# Minibinder design against a Chlorovirus ankyrin repeat protein

The target is an ankyrin repeat protein from Chlorovirus.

Target sequence: MTNTLTDKMSSSYMYSIERKFDLLLMAIIHRIDNNMSTDNWFEQGFKMIEKYPSLLEVSTPVYKVSTGNVPYDFLDICALYHTDFPSIADKFEGIHRSTRPMIDVLMNEDISRAKMLLRHGFEIVKDCGYCIYCKHDERFNRGELDLIDLLIEHKKYESIKFIKEVISEETLLKRDVEYRGKYMYDRLMNIF

Starting binder sequence: MRLPALLLIKNDDDGEVELEAAEVDVDEGDVEDLDDEDDEDRILVEVDLELLGRDYTVNVVVGEDDEEEFIERLEAKLRELVGKPVQIIFFGE

Computed backbone of the complex, before any changes:
């Protein structure tokens, strides 16, 4: 359901550049969902960002029936869906990498893309609260359950195996100051 | 010219807005049947698109470089042909 679009049912000539970009992101997701080419849409997105760099802050809701919507920005969408992200990664130099693309890729067990995202500054972090898979699940939102719990609940065993190969205790401890990082790492090592 | 566009279609059955992200062919031509000086700045725009599994060809006569008039007339024609309110957003130039 895309109820936010009802508020956008005005003449297209009335849209601000930010609204047009939000709609462009939504169109890319729609074409991805329907297995249609996105090359021309990504190209237009890069042209618009070149002219208006602040559009990098614009997001569009990505909807799942069970959890509602979560805002994704252009970098998230490129990281998830652009067929050649390494070739465009320099366009996002200095831009904050959210946790959303890595969580999605791990939930889909796309290990090849997970490896690519690691090389381009996306990180595996324990906190997955308010992500598109656990929005409205207070156990995750309150930090009682973490990314490993999410992957176990959904039986994403190839992703868990991958995390065990690439993550270090030091990396987890730095991110989850002394309390939760060590807990996550110990649990990960005891699953298999 | 083929442009990426998003079409917003209001469904009568549930009041929901349906999305179609389509590549739309837009071609400009001359208008030979206009006969005053204001009409010398007018162009015929042919728009070809696939929407909801059907192919449509829409022709509108608009002022040169008048994007507002183009969109308004195109949306009006699409509403007639589709039988539902349609809004179109182009992402190219």

All structures and binding outcomes here are computed predictions, not measurements.

Design 1. Benchmarked against the starting binder, the variant with P to L at position 4 ranks higher for predicted binding and becomes the reference, the best design so far. On strand 1, leucine meets the same target residues as proline: N40, W41 and Q44. The pose shifts, and binder E23 gains a salt bridge to target R31 and a hydrogen bond to W41, so the benefit may be indirect.

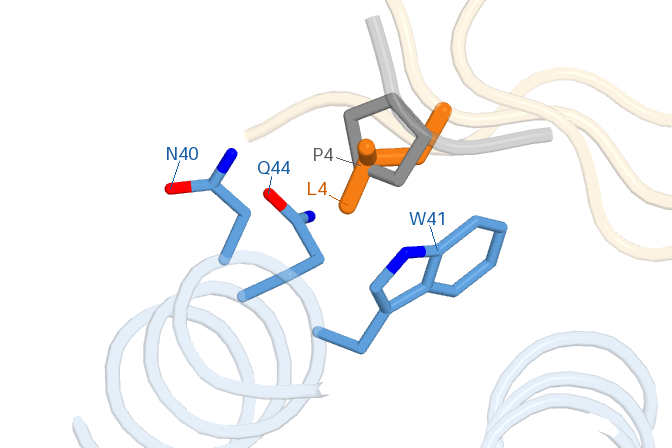
P to L at position 4, with the old side chain gray, the new one orange and target N40, W41 and Q44 blue. Throughout, dashed lines are the polar contacts of just the one model drawn; the text counts only contacts that most of the models share.

Design 2. E to K at position 23 is scored against the reference, and its predicted binding is judged far worse. The glutamate, on strand 2, pairs with target R31 and hydrogen-bonds to W41. No reliable pose emerges with lysine, probably because its positive charge repels the arginine.

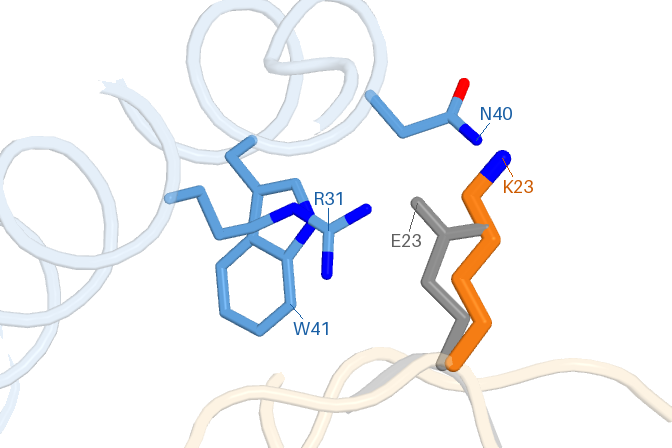
E to K at position 23, overlaid on the earlier pose, with target R31, N40 and W41.

Design 3. For F to Y at position 91, the predicted consequence for complex formation is a gain, and this design becomes the reference. On strand 5, phenylalanine lies against target L23, L24, W41 and Q44. Tyrosine trades L23 for K20 and M48 and hydrogen-bonds to the backbone of K20 and L24, which may help seat the ring.

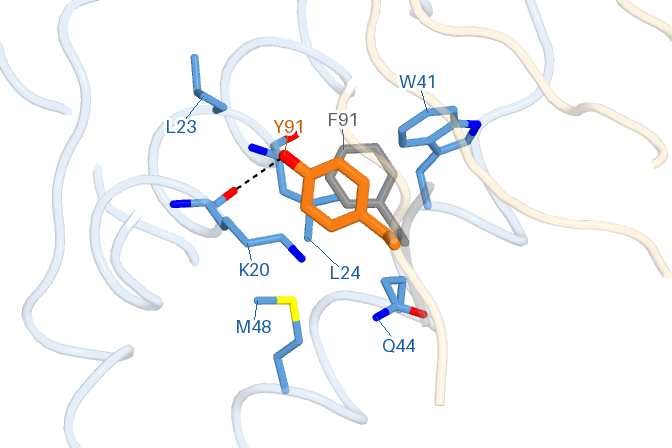
F to Y at position 91, with target K20, L23, L24, W41, Q44 and M48.

Design 4. Against the reference, E to R at position 67 ranks far lower for predicted binding. The glutamate, on helix 2, has no lasting target contact, whereas arginine reaches target K8. Meanwhile, binder E23 loses its salt bridge to target R31 and its packing on W41, a loss that likely outweighs the new contact.

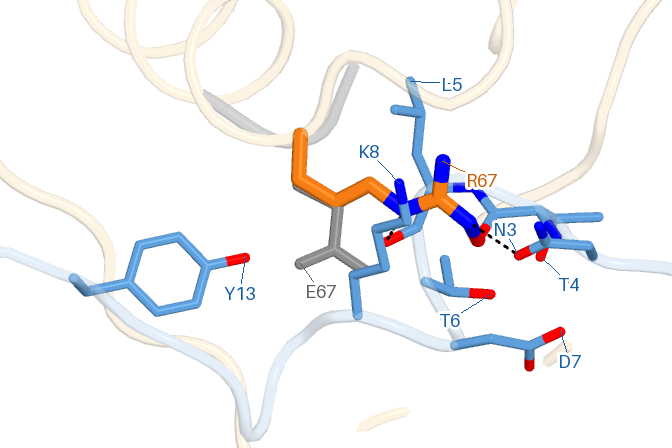
E to R at position 67, the old binder overlaid on the new pose, near target D7, K8 and Y13.

Design 5. With I to R at position 89, modelled binding is judged far worse than the reference's. The isoleucine, on strand 5, rests against target Y15 and K20, while the arginine variant cannot be placed with confidence. A long, positive side chain plausibly fits poorly beside that lysine.

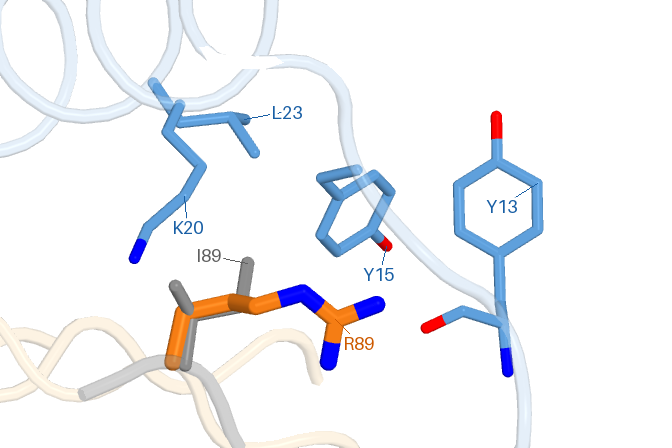
I to R at position 89, overlaid on the earlier pose, with target Y15, K20 and L23.

Design 6. A to V at position 21 brings a large predicted loss in complex formation. The alanine, on strand 2, nestles among target A27, R31 and W41, its backbone hydrogen-bonded to R31. Valine yields no dependable pose, suggesting too little room for a branched side chain.

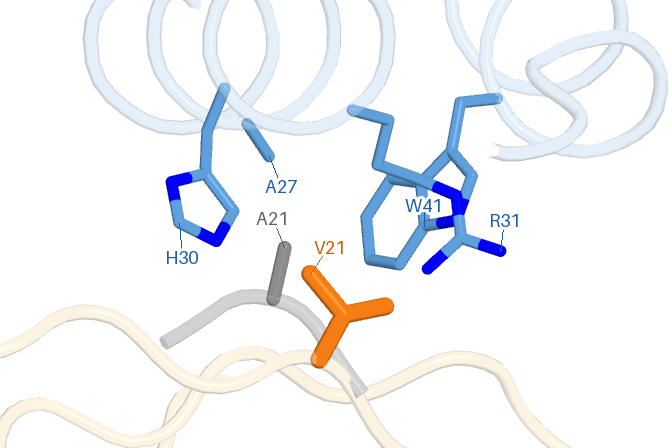
A to V at position 21, with target A27, H30, R31 and W41.

Design 7. Compared with the reference, E to N at position 23 ranks far lower for predicted binding. Glutamate forms a salt bridge with target R31 and hydrogen bonds with N40 and W41, but the shorter, neutral asparagine only grazes N40. Together with the lysine result, this suggests that the position needs negative charge, perhaps with glutamate's reach.

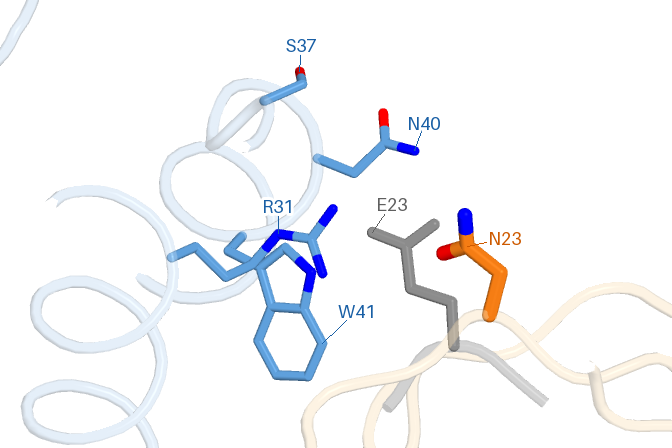
E to N at position 23, with target R31, S37, N40 and W41.

Design 8. E to H at position 72, E to F at position 75 and R to K at position 79 are scored together, and predicted binding is judged far worse. Previously without stable contacts, these helix 2 positions now engage the target's N-terminal stretch: H72 touches L5, F75 touches D7, and K79 forms a salt bridge with D7. The pose shifts, pairing binder R2 with target N40 and binder E50 with target R31. Added contacts evidently need not help, though no single mutation can be blamed.

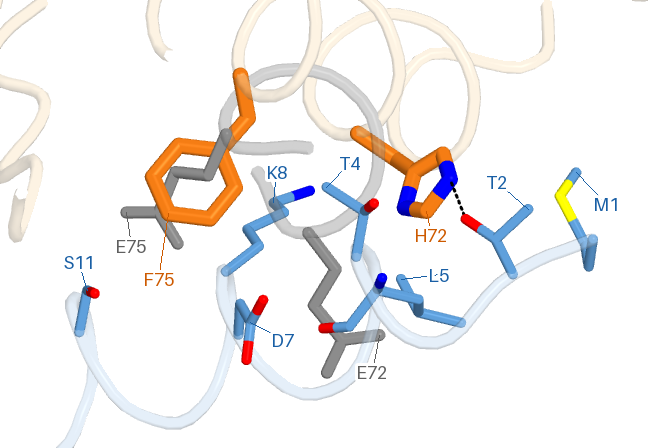
E to H at position 72 and E to F at position 75, near target L5 and D7.

Design 9. The expected consequence of E to D at position 75 is a loss in complex formation. Neither acid holds a steady contact with the target. Binder I89 loses its packing against target K20, but the contacts do not show why.

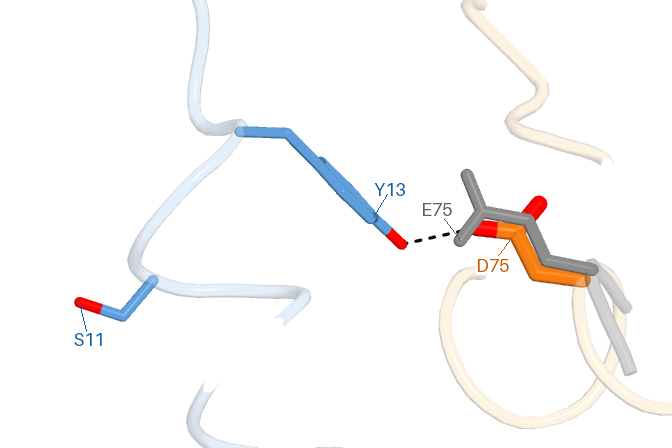
E to D at position 75, with target S11 and Y13.

Design 10. The variant combining A to V at position 21, I to L at position 71 and Y to F at position 91 ranks far below the reference for predicted binding. It has no trustworthy pose. Position 71, on helix 2, has no regular target contact in the reference, and phenylalanine lacks tyrosine's hydrogen-bonding hydroxyl. The valine, damaging alone in design 6, could be explanation enough.

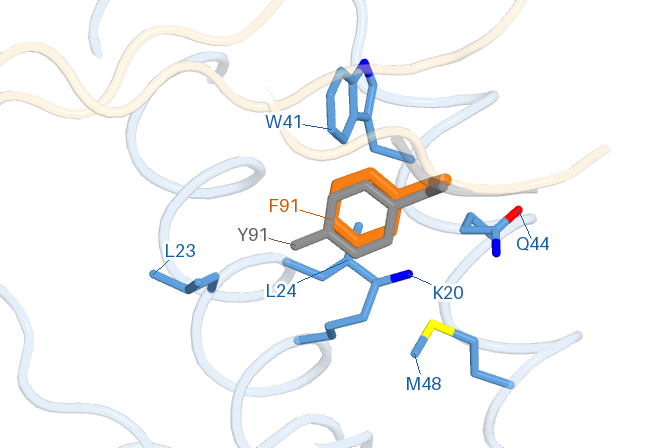
Y to F at position 91, overlaid on the earlier pose, with target K20, L24, Q44 and M48.

Design 11. R to T at position 2, L to V at position 6 and I to V at position 71 are scored together, and predicted binding is judged better, making this the reference. Only position 6, on strand 1, consistently touches the target, moving from L23 and A27 to W41. Binder I89 gains target L23, while binder Y91 loses W41. The credit cannot be divided among the mutations.

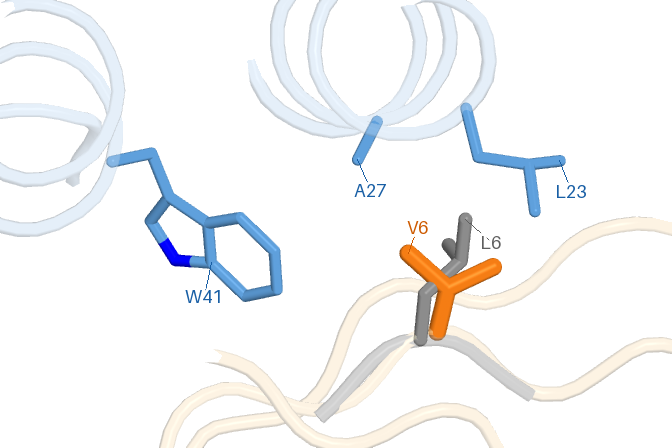
L to V at position 6, with target L23, A27 and W41.

Design 12. Y to I at position 91 makes essentially no difference to predicted complex formation, and the reference keeps tyrosine. Isoleucine still packs against target K20 and L24 but gives up the hydrogen bonds, Q44 and M48. Binder V6 loses target W41, and binder I89 and F90 lose K20, while binder E20 gains a hydrogen bond to target H30. That bond may compensate, and tyrosine's own hydrogen bonds appear dispensable in this background.

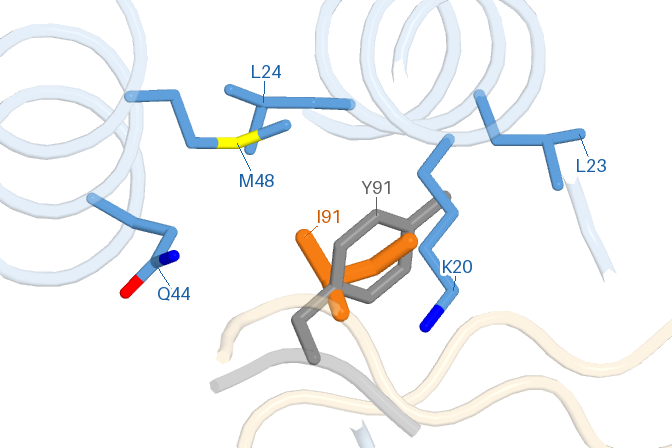
Y to I at position 91, the old binder overlaid on the new pose, with target K20, L24, Q44 and M48.

Design 13. Benchmarked against the reference, E to T at position 75 ranks about equally for predicted binding and is not kept. Neither residue steadily engages the target, which fits a neutral result but leaves the earlier loss with aspartate unexplained.

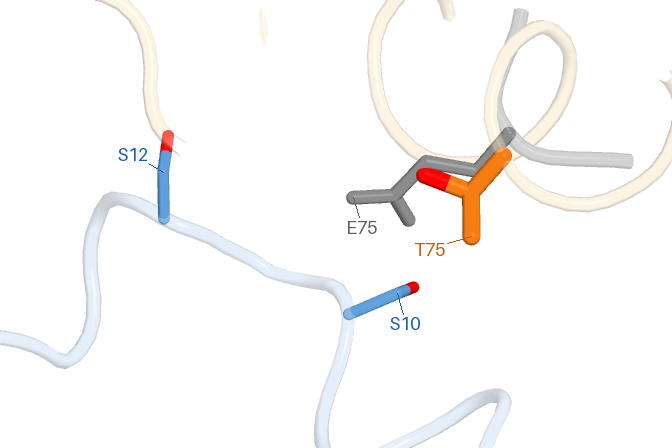
E to T at position 75, with target S10 and S12.

Design 14. With I to V at position 88, modelled binding is judged roughly equivalent, and the reference stands. This strand 5 position goes from no stable contact to a backbone hydrogen bond with target S12, without evident benefit.

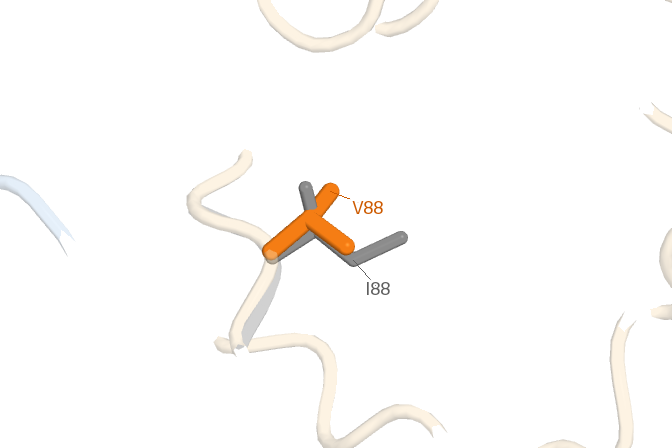
I to V at position 88, with no target residue near enough to draw.

Design 15. I to L at position 89 leaves predicted complex formation about the same and is not carried forward. Leucine keeps target Y15 and K20 but loses L23. Given the arginine result, hydrophobic character seems to matter more here than exact shape.

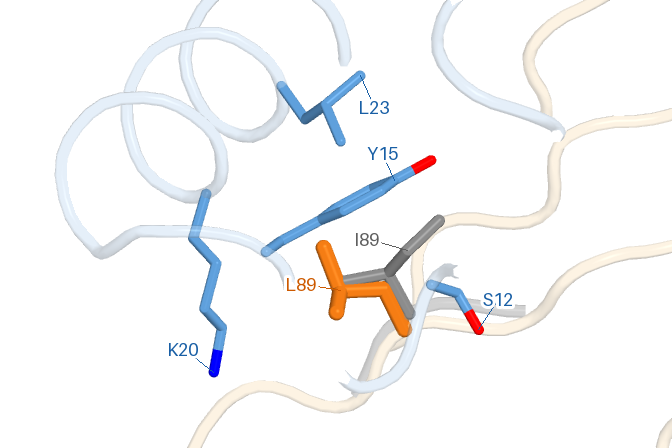
I to L at position 89, with target S12, Y15, K20 and L23.

Design 16. Against the reference, V to R at position 6 ranks far lower for predicted binding. Valine leans on target W41, whereas arginine gives no convincing pose. The nonpolar surface used by both leucine and valine probably cannot accommodate a bulky, charged group.

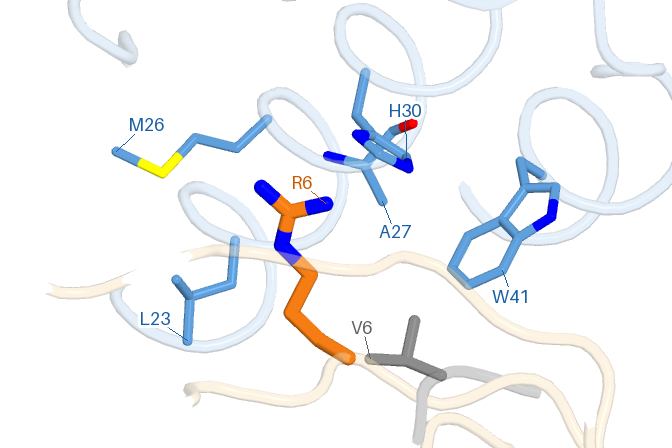
V to R at position 6, with target L23, M26, A27, H30 and W41.

Design 17. V to P at position 17, A to I at position 21 and Q to D at position 87 are scored together, and predicted binding is judged far worse. Position 17 still has no steady contact, and position 87 keeps its hydrogen bond to target Y15 but not its packing. Isoleucine adds target H30 but loses the backbone bond to R31. In the shifted pose, binder L8 and Y91 gain target Y15 and W41 respectively, while binder L19 leaves H30 and E23 stops packing on W41. Crowding by isoleucine or distortion of strand 2 by proline could contribute, but neither is isolated.

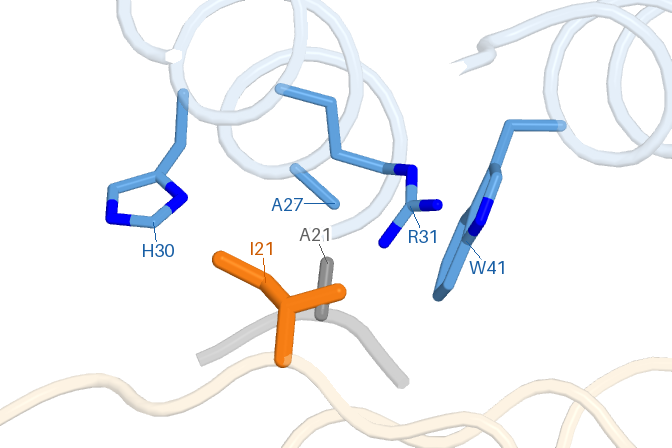
A to I at position 21, with target A27, H30, R31 and W41.

The best overall is design 11, which has a confidently modelled interface and ranks far above the start for predicted binding. It carries R to T at position 2, P to L at position 4, L to V at position 6, I to V at position 71 and F to Y at position 91.

Final binder sequence: MTLLAVLLIKNDDDGEVELEAAEVDVDEGDVEDLDDEDDEDRILVEVDLELLGRDYTVNVVVGEDDEEEFVERLEAKLRELVGKPVQIIFYGE

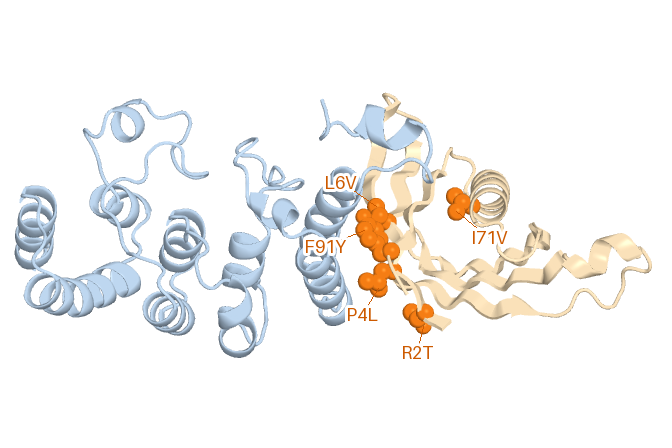
The final complex, with the target pale blue, the binder pale orange and side chains that differ from the start as orange spheres.

The predictions favor a binder that lays strands 1, 2 and 5 against the target's helices. On strand 2, they favor glutamate at position 23, facing target R31, N40 and W41, and a small alanine at position 21, which likely lets the backbone at positions 19 and 21 reach target H30 and R31. On strand 1, nonpolar leucine at position 4 and valine at position 6 suit the surface around target W41. On strand 5, they favor isoleucine or leucine at position 89, against target Y15 and K20, and tyrosine or isoleucine at position 91, against K20 and L24. Binder E68 and Q87 add hydrogen bonds to target Y13 and Y15 respectively, though neither is tested alone.

The predictions disfavor arginine at positions 6, 67 and 89, lysine or asparagine at position 23, branched side chains at position 21 and aspartate at position 75. Designs that bring helix 2 onto the target's N-terminal stretch also fare poorly, so preserving the strand contacts appears to matter more than adding contacts there.